# Mutating a minibinder against a CheW-like protein

The target is a CheW-like domain-containing protein from unclassified Nitrospinota.

Target sequence: MNLIVFLLENARYSLDVKNVEEIIPLPYITPLANLPSFIRGIINLRGAAVPVVDLRKRIGLKSKSDELNDTVIIVNFHDTITGLIVDRVLYVIDVYEDQFIPPPEMLNGIDVKYMYAAVQVDKQLTVVLNLDNILTLKEREELLGLDVCHADIG

Starting binder sequence: SREEERRREIMRELREALREYFEWLRREFDSPKVDEVEREFARILEGGETLEIYHVRLALLLKKYGLDSKEALKRLNEMFFKLIRKEEEEQ

Predicted structure:
């Protein structure tokens, strides 16, 4: 399994690379009304409207860090293209699932449902996020409806 | 300016390592897709990104073209980790 490793609030998190399409610098985000706070709005990715998730807000981090080196990880998960805003990407690492350990019960107050596993890389603990709980089926369906609506308006 | 000279040295080493890496990749896959990845990544290198960003972008580019075998990613990771460590040691 290959993991893309990134920072949120000075802690290391990761996602399976199989779901990652590309990374881009954080572009201008067009805000949308009447969405959960963790949905920042939409971005223009080569002419397509792509919704973006503030991953810190999604998993319950409350830090006020305002560093502007944010990166968007473009994921394709169950045929839904979504951007995930992270503080900084670090690298890709190959790990075996037998290296996975249970995620820590207490990590900055984050609900364990967002964690699939943990793995130790280079003497640092990296949390593998559970993308199914980051982008639920209902949320993906709602985001798909937004994409269709904006395409018809143009 | 020592930082600028160091950056130039690191980038020269990266380009040399990439040449060797793509030569190995061409032998391993024997596919014109390797040349496509090399050309596309050469344009990415013009962007002035960090070594970490280059590492991730090349890994994703290999995935895009179906060249992301276990050995291809292992060699990629070893190349970038060596250079990242070298850059950190000189600070």
């Amino acid at each position: 399994m290959n993991l893309i490793v990134f920072l949120l609030e000075n802690a290391r998190y990761s996602l399976d690379v199989k779901n990652v399409e590309e990374i881009i610098p954080l572009p201008y985000i067009t805000p949308l009304a009447n969405l959960p706070s963790f949905i920042r709005g939409i971005i223009n990715l080569r002419g397509a409207a792509v919704p973006v998730v503030d991953l810190r807000k999604r998993i319950g981090l409350k830090s006020k860090s305002d560093e502007l080196n944010d990166t968007v990880i473009i994921v394709n998960f169950h045929d839904t293209i979504t951007g995930l805003i992270v503080d900084r990407v670090l690298y890709v690492i190959d790990v075996y699932e037998d290296q996975f350990i249970p995620p820590p019960e207490m990590l900055n107050g984050i609900d364990v449902k967002y964690m699939y596993a943990a793995v130790q890389v280079d003497k640092q603990l990296t949390v593998v996020l559970n993308l199914d709980n980051i982008l639920t089926l209902k949320e993906r369906e709602e985001l798909l409806g937004l994409d269709v609506c904006h395409a018809d308006i143009g | 300016s020592r930082e600028e000279e160091r950056r130039r040295e690191i980038m020269r080493e990266l380009r040399e390592a990439l040449r060797e890496y793509f030569e190995w990749l061409r032998r391993e896959f024997d596919s014109p897709k390797v040349d496509e990845v090399e050309r596309e990544f050469a344009r990415i290198l013009e962007g002035g990104e960090t070594l970490e960003i280059y590492h991730v972008r090349l890994a994703l580019l290999l995935k895009k073209y179906g060249l992301d075998s276990k050995e291809a990613l292992k060699r990629l990771n070893e190349m970038f980790f060596k250079l990242i460590r070298k850059e950190e040691e000189e600070q």

Every structure and binding outcome described here is computed, not measured.

## I53F and V56Y

Two residues in binder helix 3 become aromatic: I53, which touches target I23, and V56, which sits among target I4, I23, V89, Y91 and V92. Predicted binding is greatly reduced relative to the starting design. The model finds no reliable placement for the mutant, perhaps because the rings are too bulky, though their effects cannot be separated.

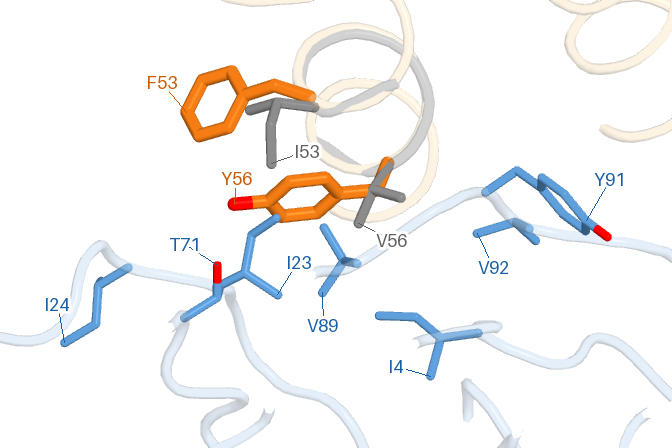
V56Y and I53F overlaid on the earlier design's pose near target I4, I23 and Y91, with old side chains gray, new ones orange and target residues blue. Only one of the repeated predictions is pictured each time, with dashes for its possible hydrogen bonds; a bond that most other predictions lack is treated as absent in the text.

## E52A and V56L

Binder E52, which rests against target L90, shrinks to alanine, while V56 grows to leucine within its hydrophobic cluster. This is a far poorer predicted binder, with no dependable bound structure. Leucine may be the wrong shape despite being nonpolar, but losing E52 could also contribute.

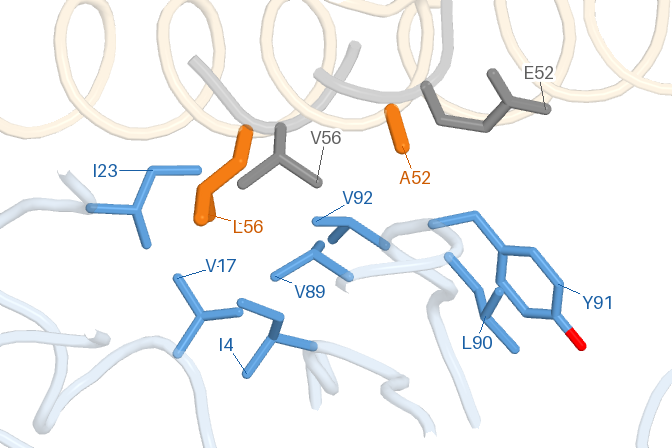
V56L and E52A with target I23, V89, L90 and V92.

## V56G

Glycine removes the binder side chain that contacts target I4, I23, V89, Y91 and V92. The mutation is predicted to be severely damaging, and the binding arrangement becomes uncertain. Glycine probably leaves a hydrophobic cavity, and its flexible backbone may also weaken helix 3.

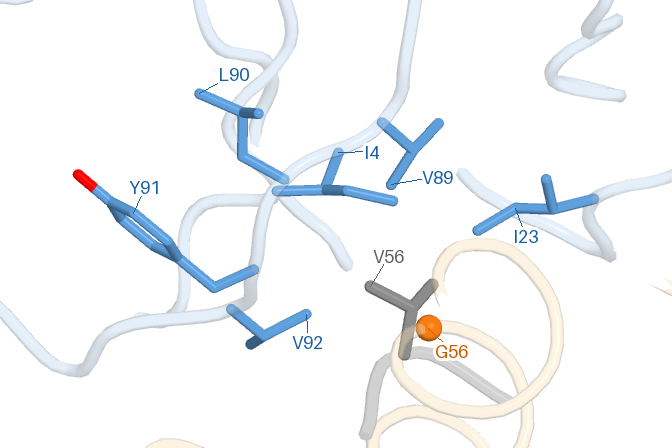
V56G among target I4, I23, V89, Y91 and V92.

## K63R

Binder K63 in helix 3 touches target V17 and K18 and hydrogen-bonds to the V20 backbone. With arginine in its place, predicted binding is essentially unchanged, so the starting design is kept.

R63 retains the V17 and K18 contacts but loses the hydrogen bond. Elsewhere, binder D68 gains a hydrogen bond to target N2 and binder K70 a salt bridge to target D94, while packing against target L90 and N2 is lost. These changes may roughly cancel.

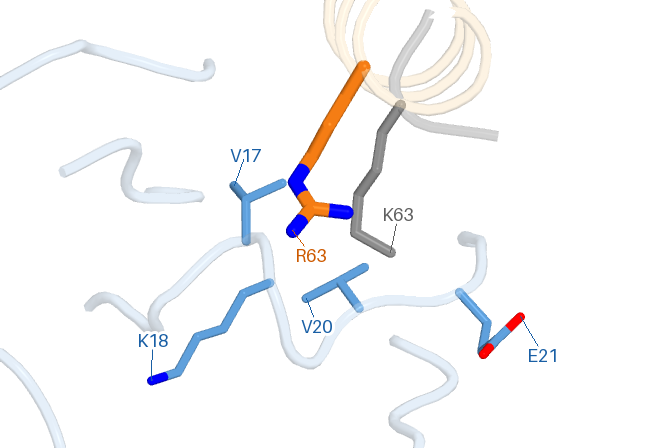
K63R beside target V17, K18 and V20.

## V56E

Glutamate replaces binder V56 in the cluster around target I4, I23 and V89. By the model, this mutant is much less likely to bind. No trustworthy complex emerges, plausibly because burying a charge among nonpolar groups is costly. Together, the mutants at position 56 suggest a site that suits valine in both size and chemistry.

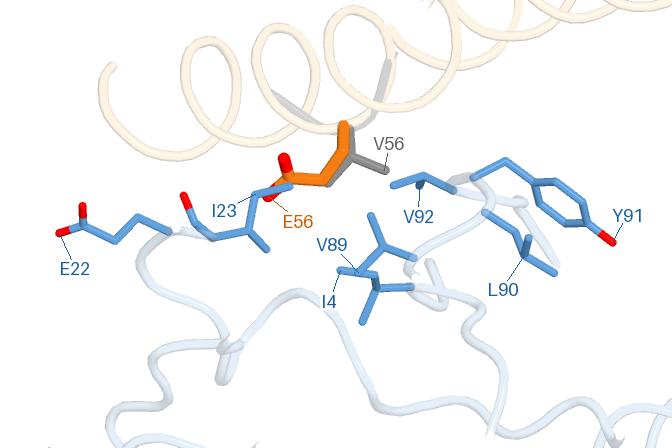
V56E overlaid on the earlier design's pose, near target I4, I23, V89 and V92.

## D68N

D68, a binder loop residue with no persistent target contact, becomes asparagine. Predicted binding is improved, making this the best design so far.

N68 hydrogen-bonds to target N2. Binder K63 adds a hydrogen bond to the target V17 backbone and binder K70 forms a salt bridge with target D94, although binder L73 loses contact with N2. Similar links to N2 and D94 accompany K63R without benefit, so the gain may partly come from removing a negative charge at the interface.

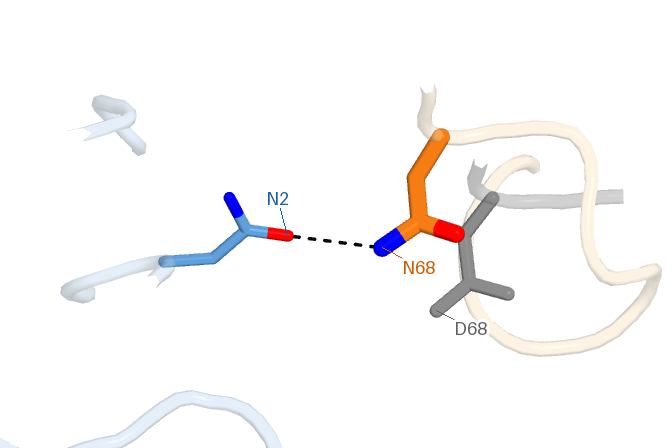
D68N next to target N2.

## I53T

With D68N carried forward, binder I53, which lies against target I23, becomes threonine. The mutation is predicted to be advantageous and joins the best design so far.

T53 only grazes target I23 and V89, and binder K70 loses its hydrogen bond to target Y96. These contacts do not explain the gain, though a smaller side chain might let helix 3 settle more comfortably.

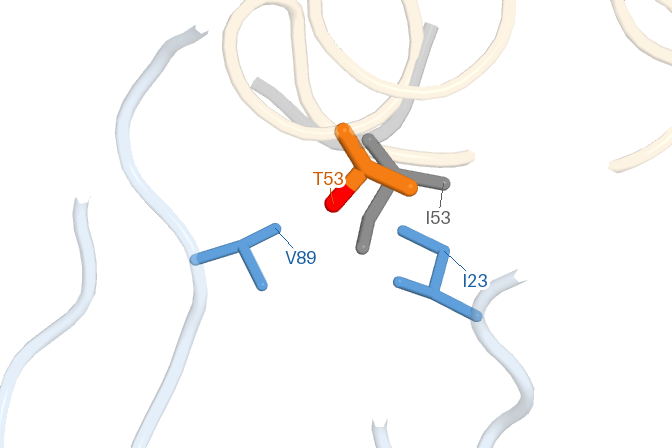
I53T with target I23 and V89.

## E52R and F81W

Binder E52, next to target L90, reverses its charge, and F81 in helix 4, which touches target Y91, becomes tryptophan. The result is a much poorer predicted binder than the best design so far.

R52 keeps the L90 contact and hydrogen-bonds to its backbone, and W81 reaches target Y91 and I93. However, binder L73 loses its contacts with target V92, I93 and D94. The larger ring may displace helix 4, or arginine may be repelled by target R88. Gaining contacts at the mutated sites does not guarantee a better interface.

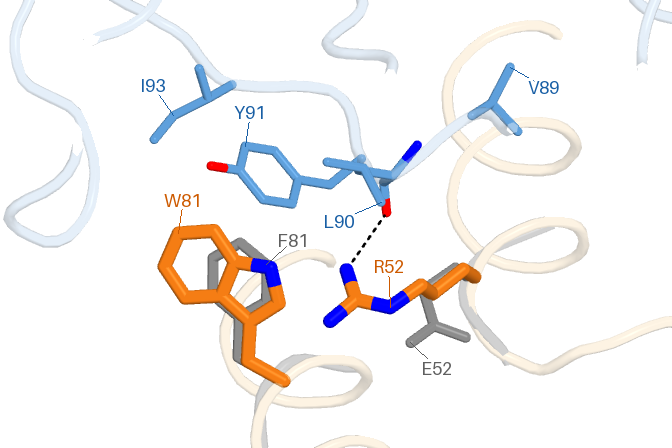
E52R and F81W with target L90, Y91 and I93.

## L73S and F81Y

In binder helix 4, serine replaces L73, which lies along target V92, I93 and D94, and tyrosine replaces F81 beside target Y91. Predicted binding is sharply reduced.

S73 hydrogen-bonds to target N2, and Y81 leaves Y91 to touch and hydrogen-bond with target D122. Binder K70 loses its salt bridge. The new polar contacts probably fail to repay the lost hydrophobic packing, but neither mutation is tested alone.

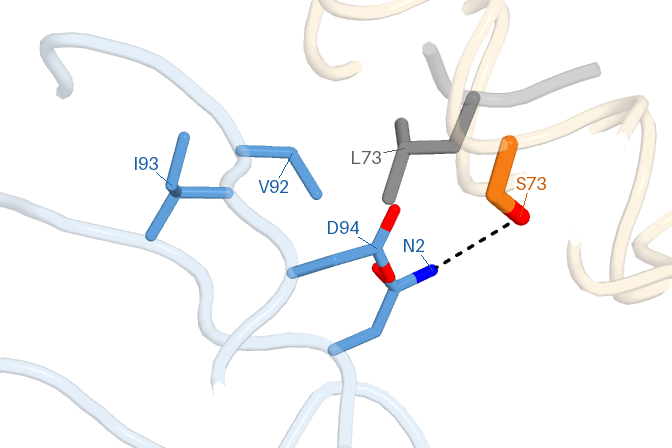
L73S with target N2, V92, I93 and D94.

## N77Y and E90M

Also in helix 4, binder N77, which hydrogen-bonds to the target V92 backbone, becomes tyrosine, while E90, with no lasting target contact, becomes methionine. This mutant is a better predicted binder, and both mutations are carried forward.

Y77 lies against target Y91, I93 and D122 and hydrogen-bonds to D122. Binder H55 now bonds to the V92 backbone, while binder F81 and L73 give up contact with Y91 and I93, respectively. Tyrosine can cover a nonpolar surface while offering its hydroxyl to an acid. It is the likelier contributor, since M90 still makes no stable contact, but no mutant isolates it.

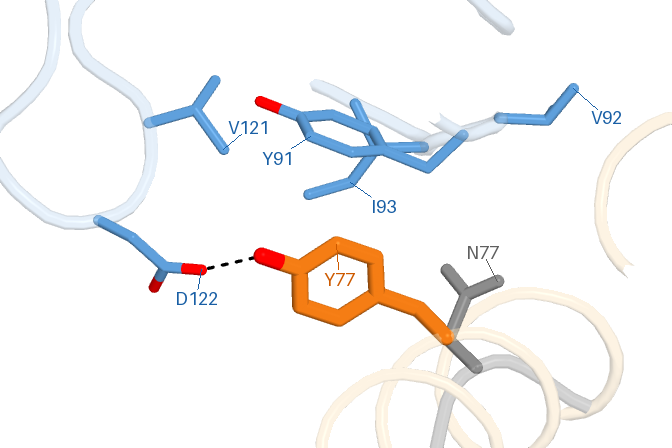
N77Y with target Y91, V92, I93 and D122.

## R57P and K63R

Binder R57, which touches target I23 and hydrogen-bonds to its backbone, becomes proline. Binder K63, bonded to the target V17 and V20 backbones, becomes arginine. The pair is predicted to be highly damaging, and the model cannot settle on a complex.

Proline is the stronger suspect, because it disrupts helices and cannot supply arginine's hydrogen bond. K63R alone is also tolerated, albeit in the starting design.

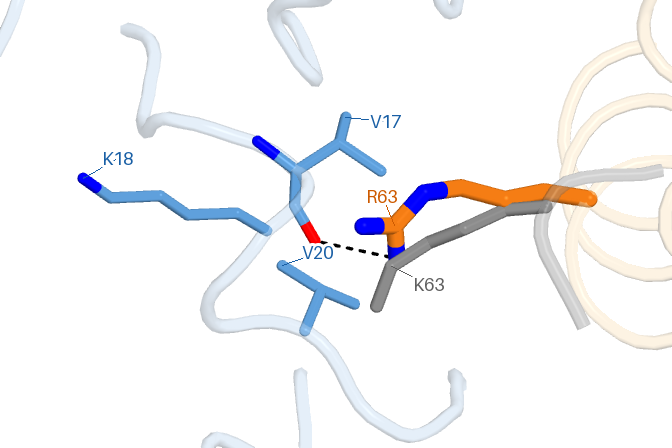
K63R near target V17, K18 and V20.

## E89A

Alanine replaces binder E89, which sits near the end of helix 4 without consistently touching the target. Predicted binding is about the same, and the mutation is not kept. A89 also stays out of the interface, which probably explains the neutral result.

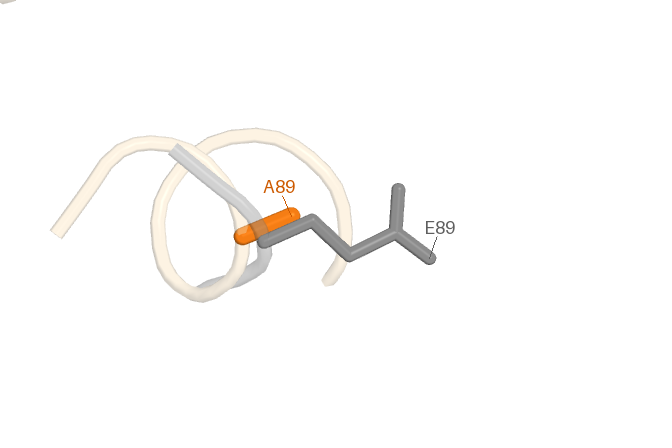
E89A, with no target residue close enough to draw.

## W24F

W24 in binder helix 1 makes no regular contact with the target and becomes phenylalanine. The change is predicted to be tolerated, but brings no clear gain and is left behind. F24 does not engage the target either, and its ring presumably serves the binder's fold about as well.

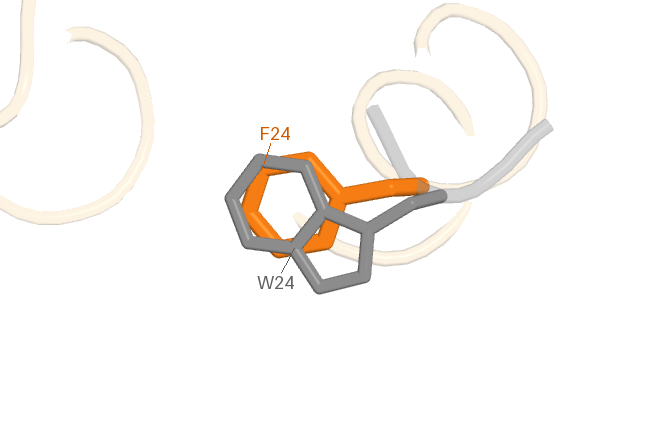
W24F, with no target residue near enough to show.

## K70Y

Tyrosine replaces binder K70, which reaches from helix 4 to target D94 and Y96 and forms a salt bridge with D94. The model makes this mutant far less likely to bind and gives it no reliable position. A rigid ring may not fit where flexible lysine does, although there are no dependable contacts to confirm this.

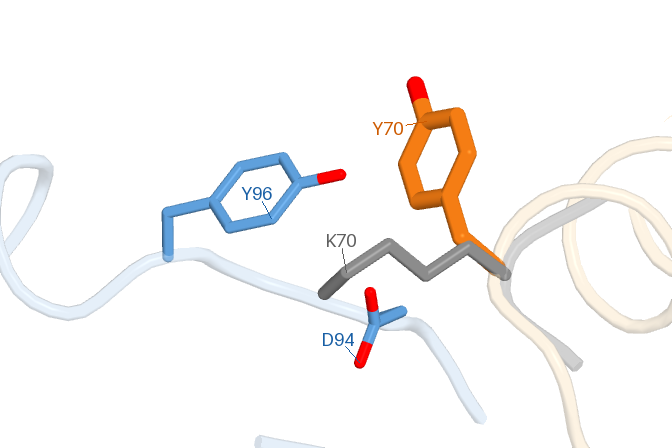
K70Y with target D94 and Y96.

## E52L and R57Y

Binder E52, which now forms a salt bridge with target R88 as well as touching L90, becomes leucine. Binder R57, bonded to the target I23 backbone, becomes tyrosine. Predicted binding is strongly reduced.

L52 only brushes L90, and Y57 touches I23 without the hydrogen bond. Binder H55 and V56 also lose packing against target V92 and I4, respectively. The two original polar links may help hold helix 3 in place, though their individual importance is unresolved.

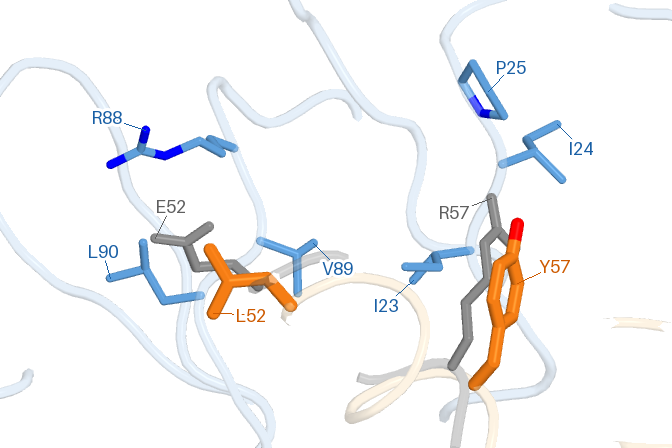
R57Y and E52L with target I23, R88 and L90.

## T53N and H55F

Binder T53, in light contact with target I23 and V89, becomes asparagine. Phenylalanine replaces binder H55, which touches target Y91 and V92 and hydrogen-bonds to the V92 backbone. The mutant is a poorer predicted binder.

N53 sits against I23, and F55 keeps histidine's packing partners but cannot form its hydrogen bond. Either that lost bond or renewed crowding at position 53 could be responsible.

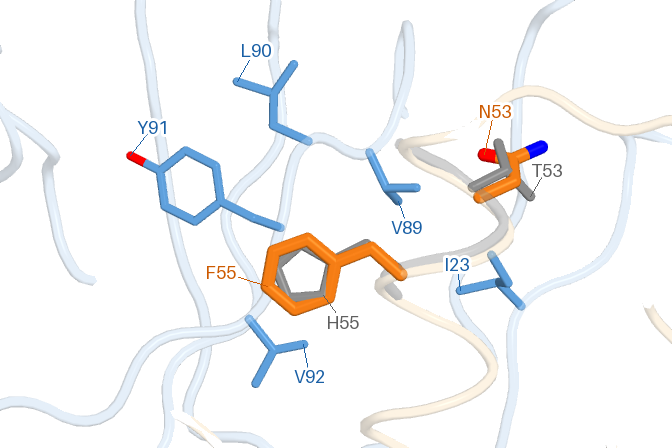
H55F and T53N with target I23, Y91 and V92.

## K70S

Binder K70, with its contacts to target D94 and Y96, is shortened to serine. Predicted binding is effectively unchanged, and the best design so far keeps lysine.

S70 hydrogen-bonds to D94 in place of the salt bridge and packing. A positive charge therefore seems dispensable here, which points toward bulk or shape as the difficulty with K70Y.

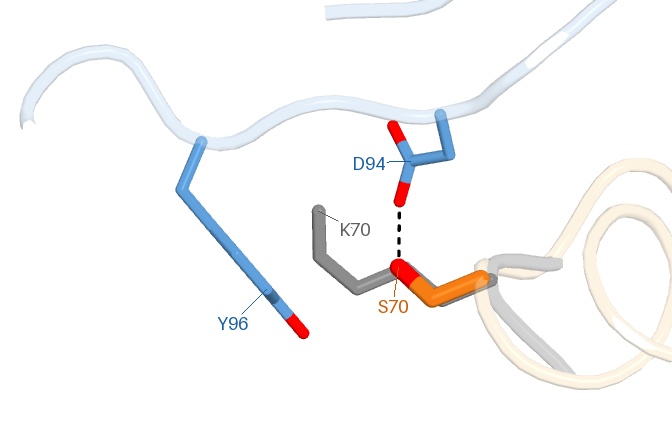
K70S with target D94 and Y96.

## R57W and K63N

Tryptophan replaces binder R57, which bonds to the target I23 backbone, and asparagine replaces binder K63, which bonds to the target V17 and V20 backbones. Together they are predicted to be very damaging.

W57 lies against target E22 and I23, while N63 touches only V17. All those backbone hydrogen bonds disappear, as does the packing of binder H55 against target V92. Long, flexible donors probably reach this exposed backbone more easily, but the loss cannot be assigned to either mutation alone.

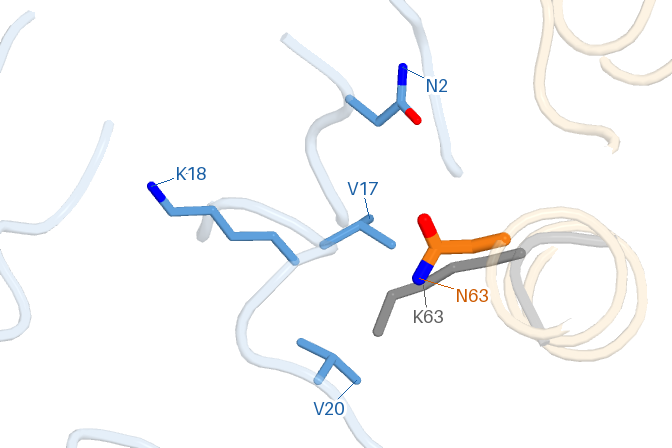
K63N with target V17, K18 and V20.

## The final design and what the target favors

The best design overall carries I53T, D68N, N77Y and E90M. It is a far better predicted binder than the start, with a confidently modelled interface.

Final binder sequence: SREEERRREIMRELREALREYFEWLRREFDSPKVDEVEREFARILEGGETLETYHVRLALLLKKYGLNSKEALKRLYEMFFKLIRKEEEMQ

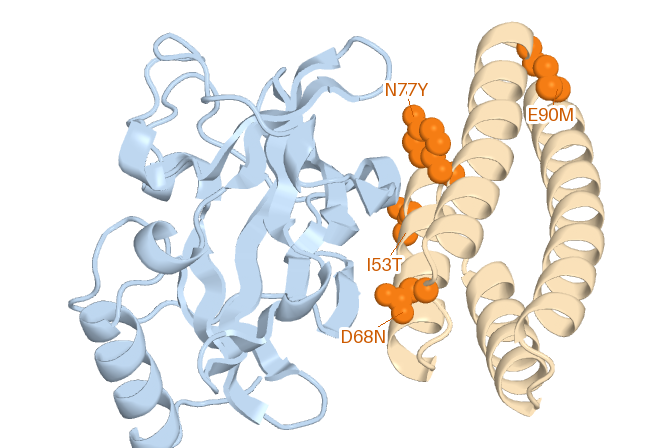
The final complex, with the target pale blue, the binder pale orange and side chains that differ from the start as orange spheres.

The predictions favor a compact hydrophobic center on binder helix 3. V56 fits among target I4, I23, V89, Y91 and V92, flanked by binder A59 and L60, which remain untested. Threonine is preferred to isoleucine at binder position 53. Around this center, the favored design has hydrogen-bonding side chains at H55, R57 and K63 that reach the target backbone, and an acid at E52 that pairs with target R88. Evidence for these polar positions comes mostly from double mutants.

In the binder's loop and helix 4, the predictions favor a neutral amide at 68 facing target N2, lysine or serine at 70 facing target D94, leucine at 73 against target V92, and probably tyrosine at 77 across target Y91, I93 and D122. They disfavor a cavity or negative charge at binder position 56 and a bulky ring at 70. With less certainty about the individual mutations, they also argue against enlarging V56, placing proline in helix 3, and trading the hydrogen bonds of H55, R57 or K63 for packing alone.